A phenylalanine on one strand of the target sits at the heart of this site, with five binder side chains gathered around it and a target tryptophan and tyrosine nearby. The target is the catalytic subunit of an archaeal molybdopterin synthase, and the binder is a 69-residue miniprotein that meets it with two helices. Every structure and binding outcome described here is a computational prediction, and none has been measured.

Target sequence: MGDVPHAGVYEKDSLDLRKVFSQVLDFVSDGRTGAVAFFVGVVKSSGSAGKDVEVLEMESYVEHANQAIERICDEVVAEYGLNYAGVWHLVGRFGLGEAVVLVAVCGRGRKEVLAALPVIVERYKREPALFKKEVYIDGTHQWIEGA

Starting binder: SPEKEAALKMYRDGRAWLKDKIAFLKEIEKDGVAKGKPEAQIQYVANFITLFTQELADLTAKYKATKAQ

The two are predicted to dock like this:
Amino acid sequence: MGDVPHAGVYEKDSLDLRKVFSQVLDFVSDGRTGAVAFFVGVVKSSGSAGKDVEVLEMESYVEHANQAIERICDEVVAEYGLNYAGVWHLVGRFGLGEAVVLVAVCGRGRKEVLAALPVIVERYKREPALFKKEVYIDGTHQWIEGA
Amino acid sequence: SPEKEAALKMYRDGRAWLKDKIAFLKEIEKDGVAKGKPEAQIQYVANFITLFTQELADLTAKYKATKAQ
């Protein structure tokens, strides 16, 4: 695995998702990988309550979330015959346009990669102890589904 | 009114989410206690349960107030 950080939960300032993206691309230059797909979760202005989001706050019970992410990645790799899968989820406070999560799926061909991507995205949003709080411009907030 | 119904739906959805997460966290707490996890980790989970329980109470009050309008 070399330079690619372990999949899991990280404080916002402890991991640079742009660097992880590059490290995955270096990793897959192995002659065995024919397709890579990424998903990036980004803070948007329109929140689930129909209000403008000022801050997204991500909280986690890190021990549980790390174990769940490891299990999800291992199971998706096995189920779809992938070469690699990773989820790197940040926690802390995020403004508009900031990236919160990177998902990578690497495989021999596009069929298994494109089939696996929506599955790993749905699982990382539900299974880990990750909690999302939207803080609105009017000073109200709401805890919402998804990580 | 459409505004009232939208607010009631938002409160119902939020309450459902909170109930689900409280149940989820209580199972994590029980499992952590059974496995002898460090007290700090158990307390961290318990703090989330306390937080979401208060959030649920607040949202329930908003729901009742809006429904009574």
């Amino acid at each position: 695995m070399g330079d690619v950080p372990h999949a899991g939960v990280y404080e916002k300032d402890s991991l640079d998702l742009r660097k992880v993206f590059s490290q995955v691309l270096d990793f897959v230059s192995d002659g065995r990988t024919g397709a890579v797909a990424f998903f990036v979760g980004v803070v948007k202005s329109s929140g689930s309550a129909g209000k403008d989001v000022e801050v997204l706050e991500m909280e986690s019970y890190v021990e549980h979330a790390n174990q769940a992410i490891e299990r999800i990645c291992d199971e998706v790799v096995a189920e779809y015959g992938l070469n690699y899968a990773g989820v790197w989820h940040l926690v802390g406070r995020f403004g508009l346009g900031e990236a919160v999560v990177l998902v990578a799926v690497c495989g021999r061909g596009r069929k298994e990669v494109l089939a696996a991507l929506p599955v790993i995205v749905e699982r990382y949003k539900r299974e880990p102890a990750l909690f999302k709080k939207e803080v609105y411009i009017d000073g109200t907030h709401q805890w919402i589904e998804g990580a | 009114s459409p505004e009232k119904e939208a607010a009631l739906k938002m409160y119902r959805d939020g309450r459902a989410w909170l109930k689900d997460k409280i149940a989820f966290l209580k199972e994590i707490e029980k499992d952590g206690v059974a496995k002898g996890k460090p007290e700090a980790q158990i307390q961290y989970v318990a703090n989330f349960i306390t937080l979401f329980t208060q959030e649920l109470a607040d949202l329930t009050a908003k729901y009742k107030a809006t429904k009574a309008q």

The binder's first helix presents W17, F24, L25 and I28, while its second adds Y44, V45, F48, L51 and F52, bracketed by the polar Q41 and E55. Each step makes one swap in the running best, initially the starting binder, and compares the two.

The first step is E55→K. This glutamate on the second helix hydrogen bonds to the target's H141 and rests against both H141 and W143. Per the modelling, the swap appears to compromise binding. The variant has no reliable bound pose, so its contacts are unknown, but lysine cannot accept a hydrogen bond as glutamate can, which may be the cost.

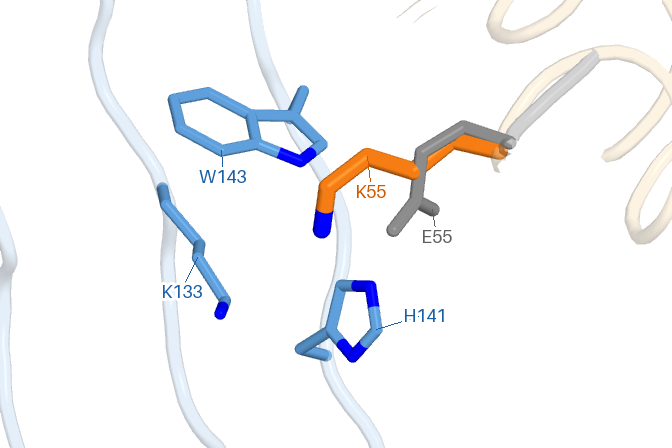
E55→K laid onto the earlier design's pose, with the old side chain in gray, the new one in orange and the target's K133, H141 and W143 in blue. Here and below, any dashes link polar atoms that lie close in one sampled model; the text follows the consensus of the predictions, so the two can differ.

F48→V shrinks a second-helix residue whose ring lies against the target's E59 and its central phenylalanine, F131. In silico, this should lower affinity. No convincing complex emerges. Valine is probably too short to fill the ring's space, and its branched shape is less suited to a helix.

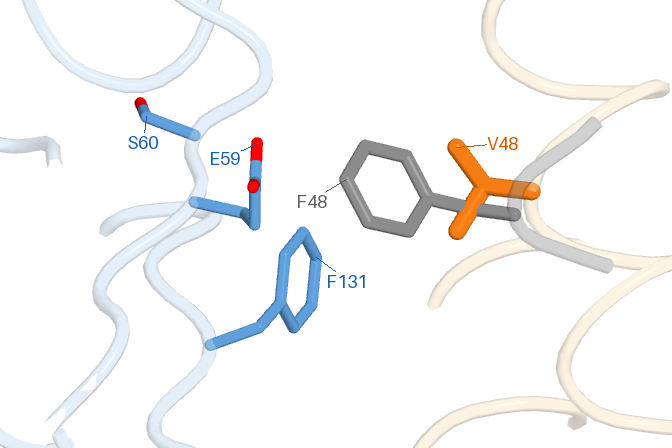
F48→V beside the target's E59, S60 and F131.

K37→V alters the binder's loop, where the lysine only grazes the target's Q67. The binder carrying it is predicted to roughly match the running best, and the swap is not kept. Valine just brushes the target's Y61, so neither side chain seems engaged enough to matter.

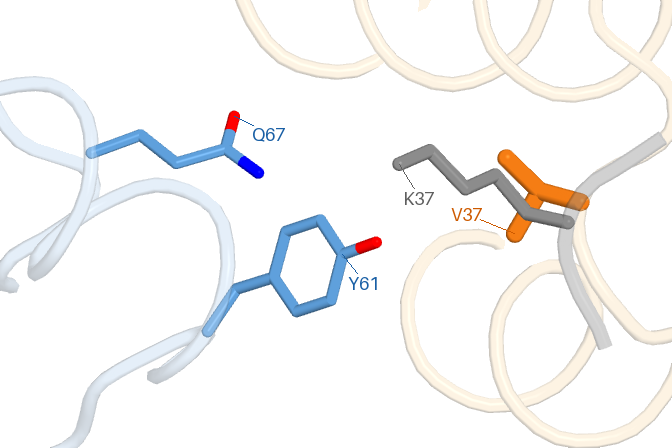
K37→V with the target's Y61 and Q67.

E55→G removes the side chain that meets the target's H141 and W143. By the calculations, binding appears to weaken, and the variant cannot be placed with confidence. Since lysine and glycine both fall short, the glutamate itself probably contributes something, although glycine may also loosen the helix.

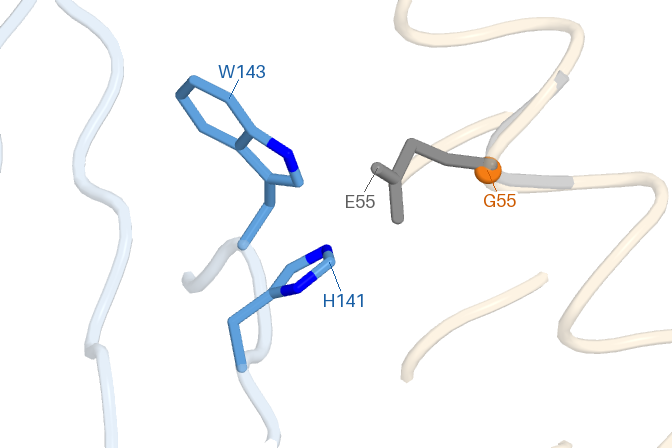
E55→G laid onto the earlier design's pose, near the target's H141 and W143.

L51→R replaces a second-helix leucine that leans on the target's W143. In silico, the swap should raise affinity greatly, and it enters the running best. Arginine trades the tryptophan contact for a salt bridge with the target's E59. Elsewhere, the binder's M10 gains a backbone hydrogen bond with target Q142, and binder K21 now touches target F131 and forms a salt bridge with E145. The binder's Q41 loses its hydrogen bond to target Y61. Pairing an acid beside the aromatic patch likely helps, perhaps also by seating the first helix better.

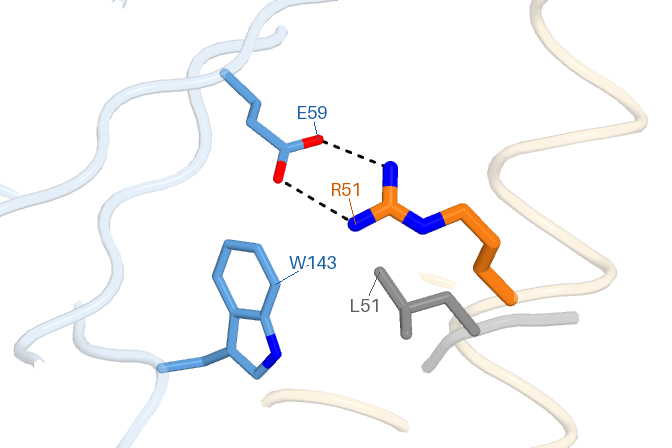
L51→R with the target's E59 and W143.

F52→Y adds a hydroxyl to the next residue along, whose ring nestles against the target's F131 and W143. This variant is predicted to fall far below the running best. Its pose is uncertain, but a plausible explanation is that the hydroxyl must shed water in a nonpolar spot without gaining a partner.

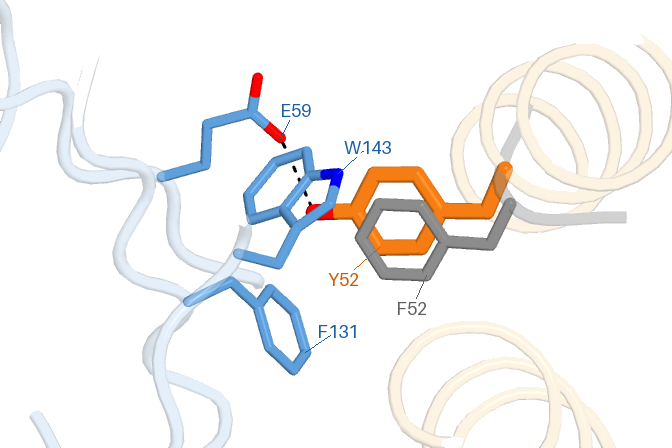
F52→Y among the target's E59, F131 and W143.

F24→Y makes the same chemical change on the first helix, where the ring contacts the target's H64 and A129. According to the prediction, it appears to impair binding. The tyrosine hydrogen bonds to the target backbone at E127 and A129 and still touches A129, but it no longer lies against H64. The new bonds may not repay the lost packing and the price of taking a hydroxyl out of water.

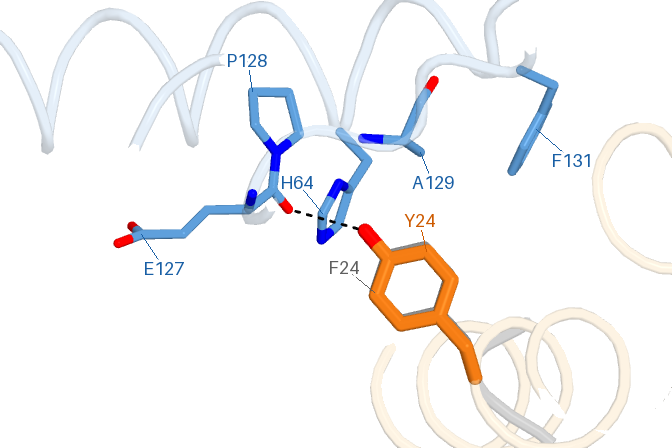
F24→Y with the target's H64, E127, P128, A129 and F131.

G32→E places a side chain late in the first helix, where glycine makes no lasting contact with the target. In silico, affinity should rise, and E32 joins R51 in the running best. The glutamate lies against the target's Y61 and hydrogen bonds to it, while the binder's Q41 regains its own bond to that tyrosine. A firmer hold on Y61 seems to outweigh one possible drawback, the binder's R51 now sitting near the like charge of target K133.

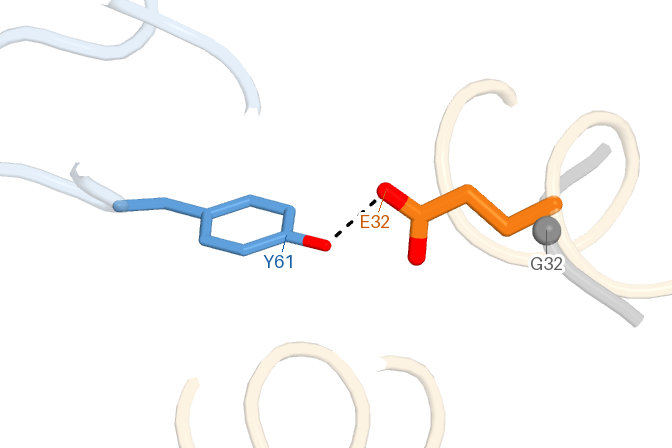
G32→E next to the target's Y61.

E32→Y exchanges that glutamate, with its packing and hydrogen bond to the target's Y61, for an aromatic ring. The resulting binder is expected to underperform the running best by a wide margin. Tyrosine still touches Y61 but does not hydrogen bond to it. The binder's I28 also loses contact with Y61, and binder Q41 trades its bond to that residue for one involving backbone. The bulkier ring may be disturbing this whole cluster.

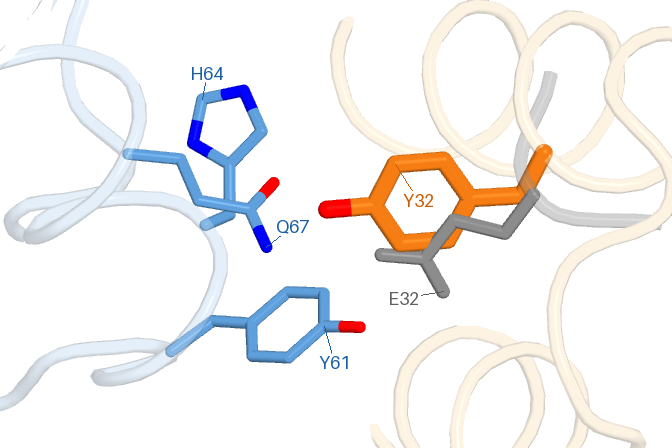
E32→Y with the target's Y61, H64 and Q67.

F52→Y is now made in the binder that carries E32, where the phenylalanine still sits against the target's F131 and W143. Per the modelling, it appears to reduce binding. This time there is a pose to inspect, and the tyrosine keeps both aromatic partners. Binder F24 gains contact with target F131, binder F48 meets target E59, and binder R51 is no longer close to target K133. These contacts do not explain the loss, though a poorly accommodated hydroxyl would fit both attempts.

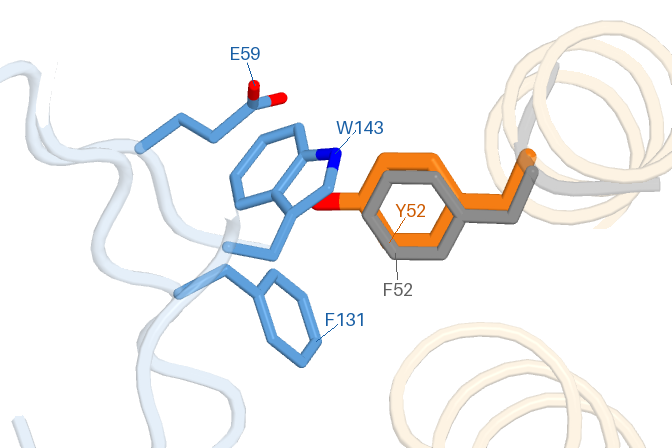
F52→Y in the E32 binder, with the target's E59, F131 and W143.

L25→W enlarges a first-helix leucine that touches the target's F131. In silico, affinity should drop sharply. No dependable pose is found. With several binder side chains already surrounding F131, there is probably too little room for an indole.

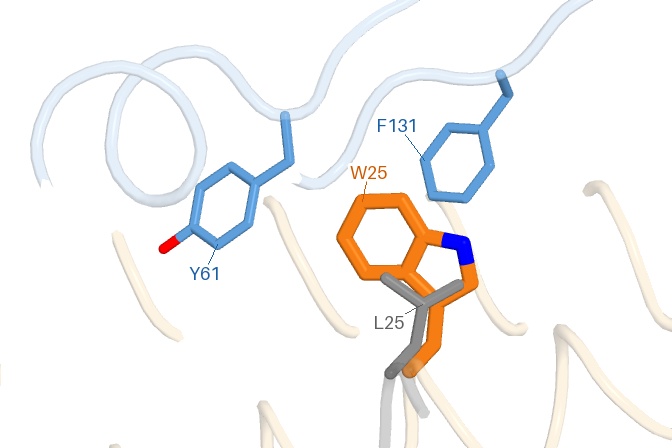
L25→W near the target's Y61 and F131.

A34→E changes an alanine near the end of the first helix that has no regular partner on the target. The binder with this swap is computed to bind about as well as the running best, so alanine stays. The glutamate finds no partner either, suggesting that the benefit of E32 comes from its placement more than from added negative charge.

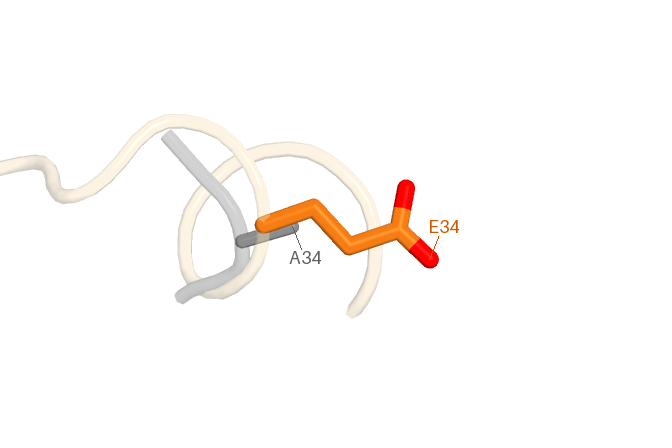
A34→E, with no target residue close enough to be drawn.

Y44→K replaces a second-helix tyrosine that rests on the target's Y61. By the calculations, the swap appears to boost binding strongly, and it is carried forward with R51 and E32. Lysine maintains the Y61 contact and adds a salt bridge to the target's E63. It likely suits this spot because its hydrocarbon stem can lie along a ring while its charged tip reaches the neighbouring acid.

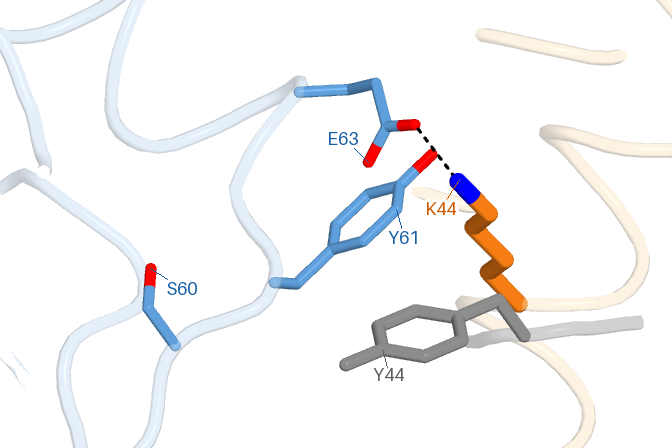
Y44→K with the target's S60, Y61 and E63.

E32→R reverses the charge of the binder glutamate that touches and hydrogen bonds to the target's Y61. In silico, this should lower affinity substantially. Arginine leaves Y61 and hydrogen bonds to the target's Q67. As with tyrosine at this position, giving up the bond to Y61 seems costly, and the substitute contact does not appear to make up for it.

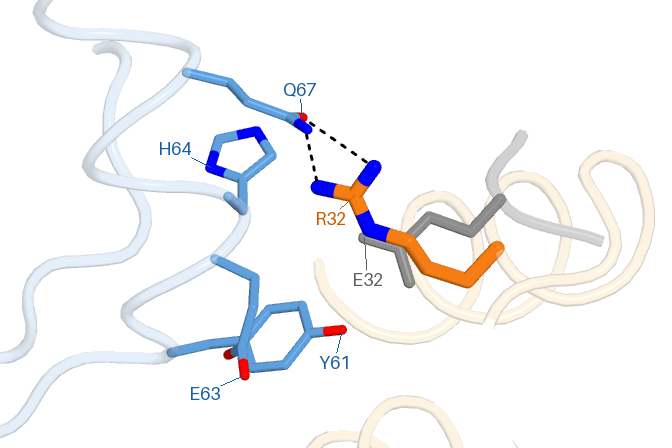
E32→R among the target's Y61, E63, H64 and Q67.

K19→T shortens a first-helix lysine that makes no consistent contact with the target. This variant is predicted to be about level with the running best and is set aside. Threonine also stays clear of the target, which probably explains the indifference.

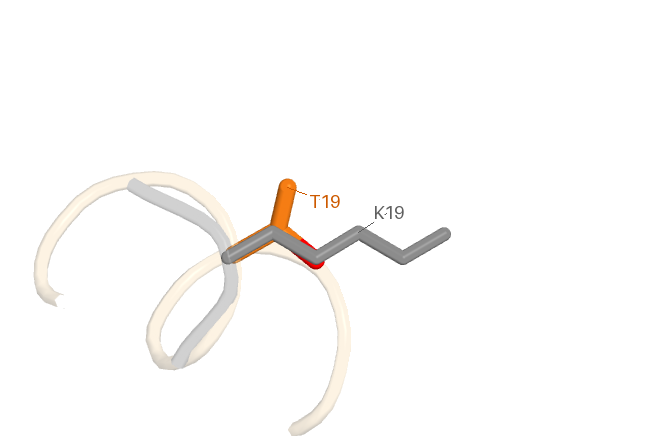
K19→T, with no target residue near enough to appear.

D20→G removes a first-helix aspartate that lies near another acid, the target's E145. According to the prediction, the swap appears neutral, and D20 remains. Glycine makes no lasting contact. The repulsion may be weak to begin with, or its relief may be offset by glycine's poor fit in a helix.

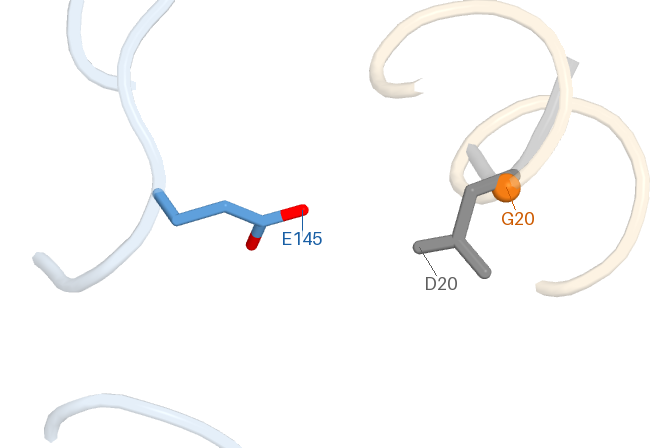
D20→G near the target's E145.

The best design overall carries G32→E, Y44→K and L51→R. Its interface is modelled with confidence, and it is predicted to bind far better than the starting binder.

Final binder: SPEKEAALKMYRDGRAWLKDKIAFLKEIEKDEVAKGKPEAQIQKVANFITRFTQELADLTAKYKATKAQ

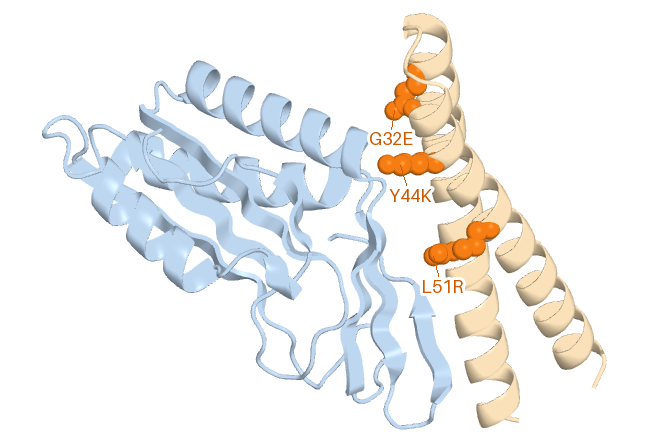
The whole final complex, with the target in pale blue, the binder in pale orange and the side chains that differ from the start as orange spheres.

Against this target, the predictions favor a closely fitted nonpolar core over its F131 and W143, supplied by the binder's W17, L25, F48 and F52. Alongside, binder F24 covers target H64 and A129, and binder I28 and V45 meet target Y61. Phenylalanine is preferred at binder positions 24, 48 and 52, and leucine at 25, over the alternatives tried. The roles of W17, I28 and V45 are inferred from contacts alone.

Around that core, the predictions favor long, charged side chains with specific partners: arginine at 51 for the target's E59, lysine at 44 for its E63 and Y61, glutamate at 32 for its Y61, and glutamate at 55, which hydrogen bonds to its W143 in the final model. The binder's K21 adds a salt bridge to target E145. They disfavor adding hydroxyls to the rings at 24 and 52, shrinking 48, enlarging 25 and replacing the glutamate at 32 or 55. The swaps tried at binder positions 19, 20, 34 and 37, where contact is marginal or absent, leave predicted binding about the same.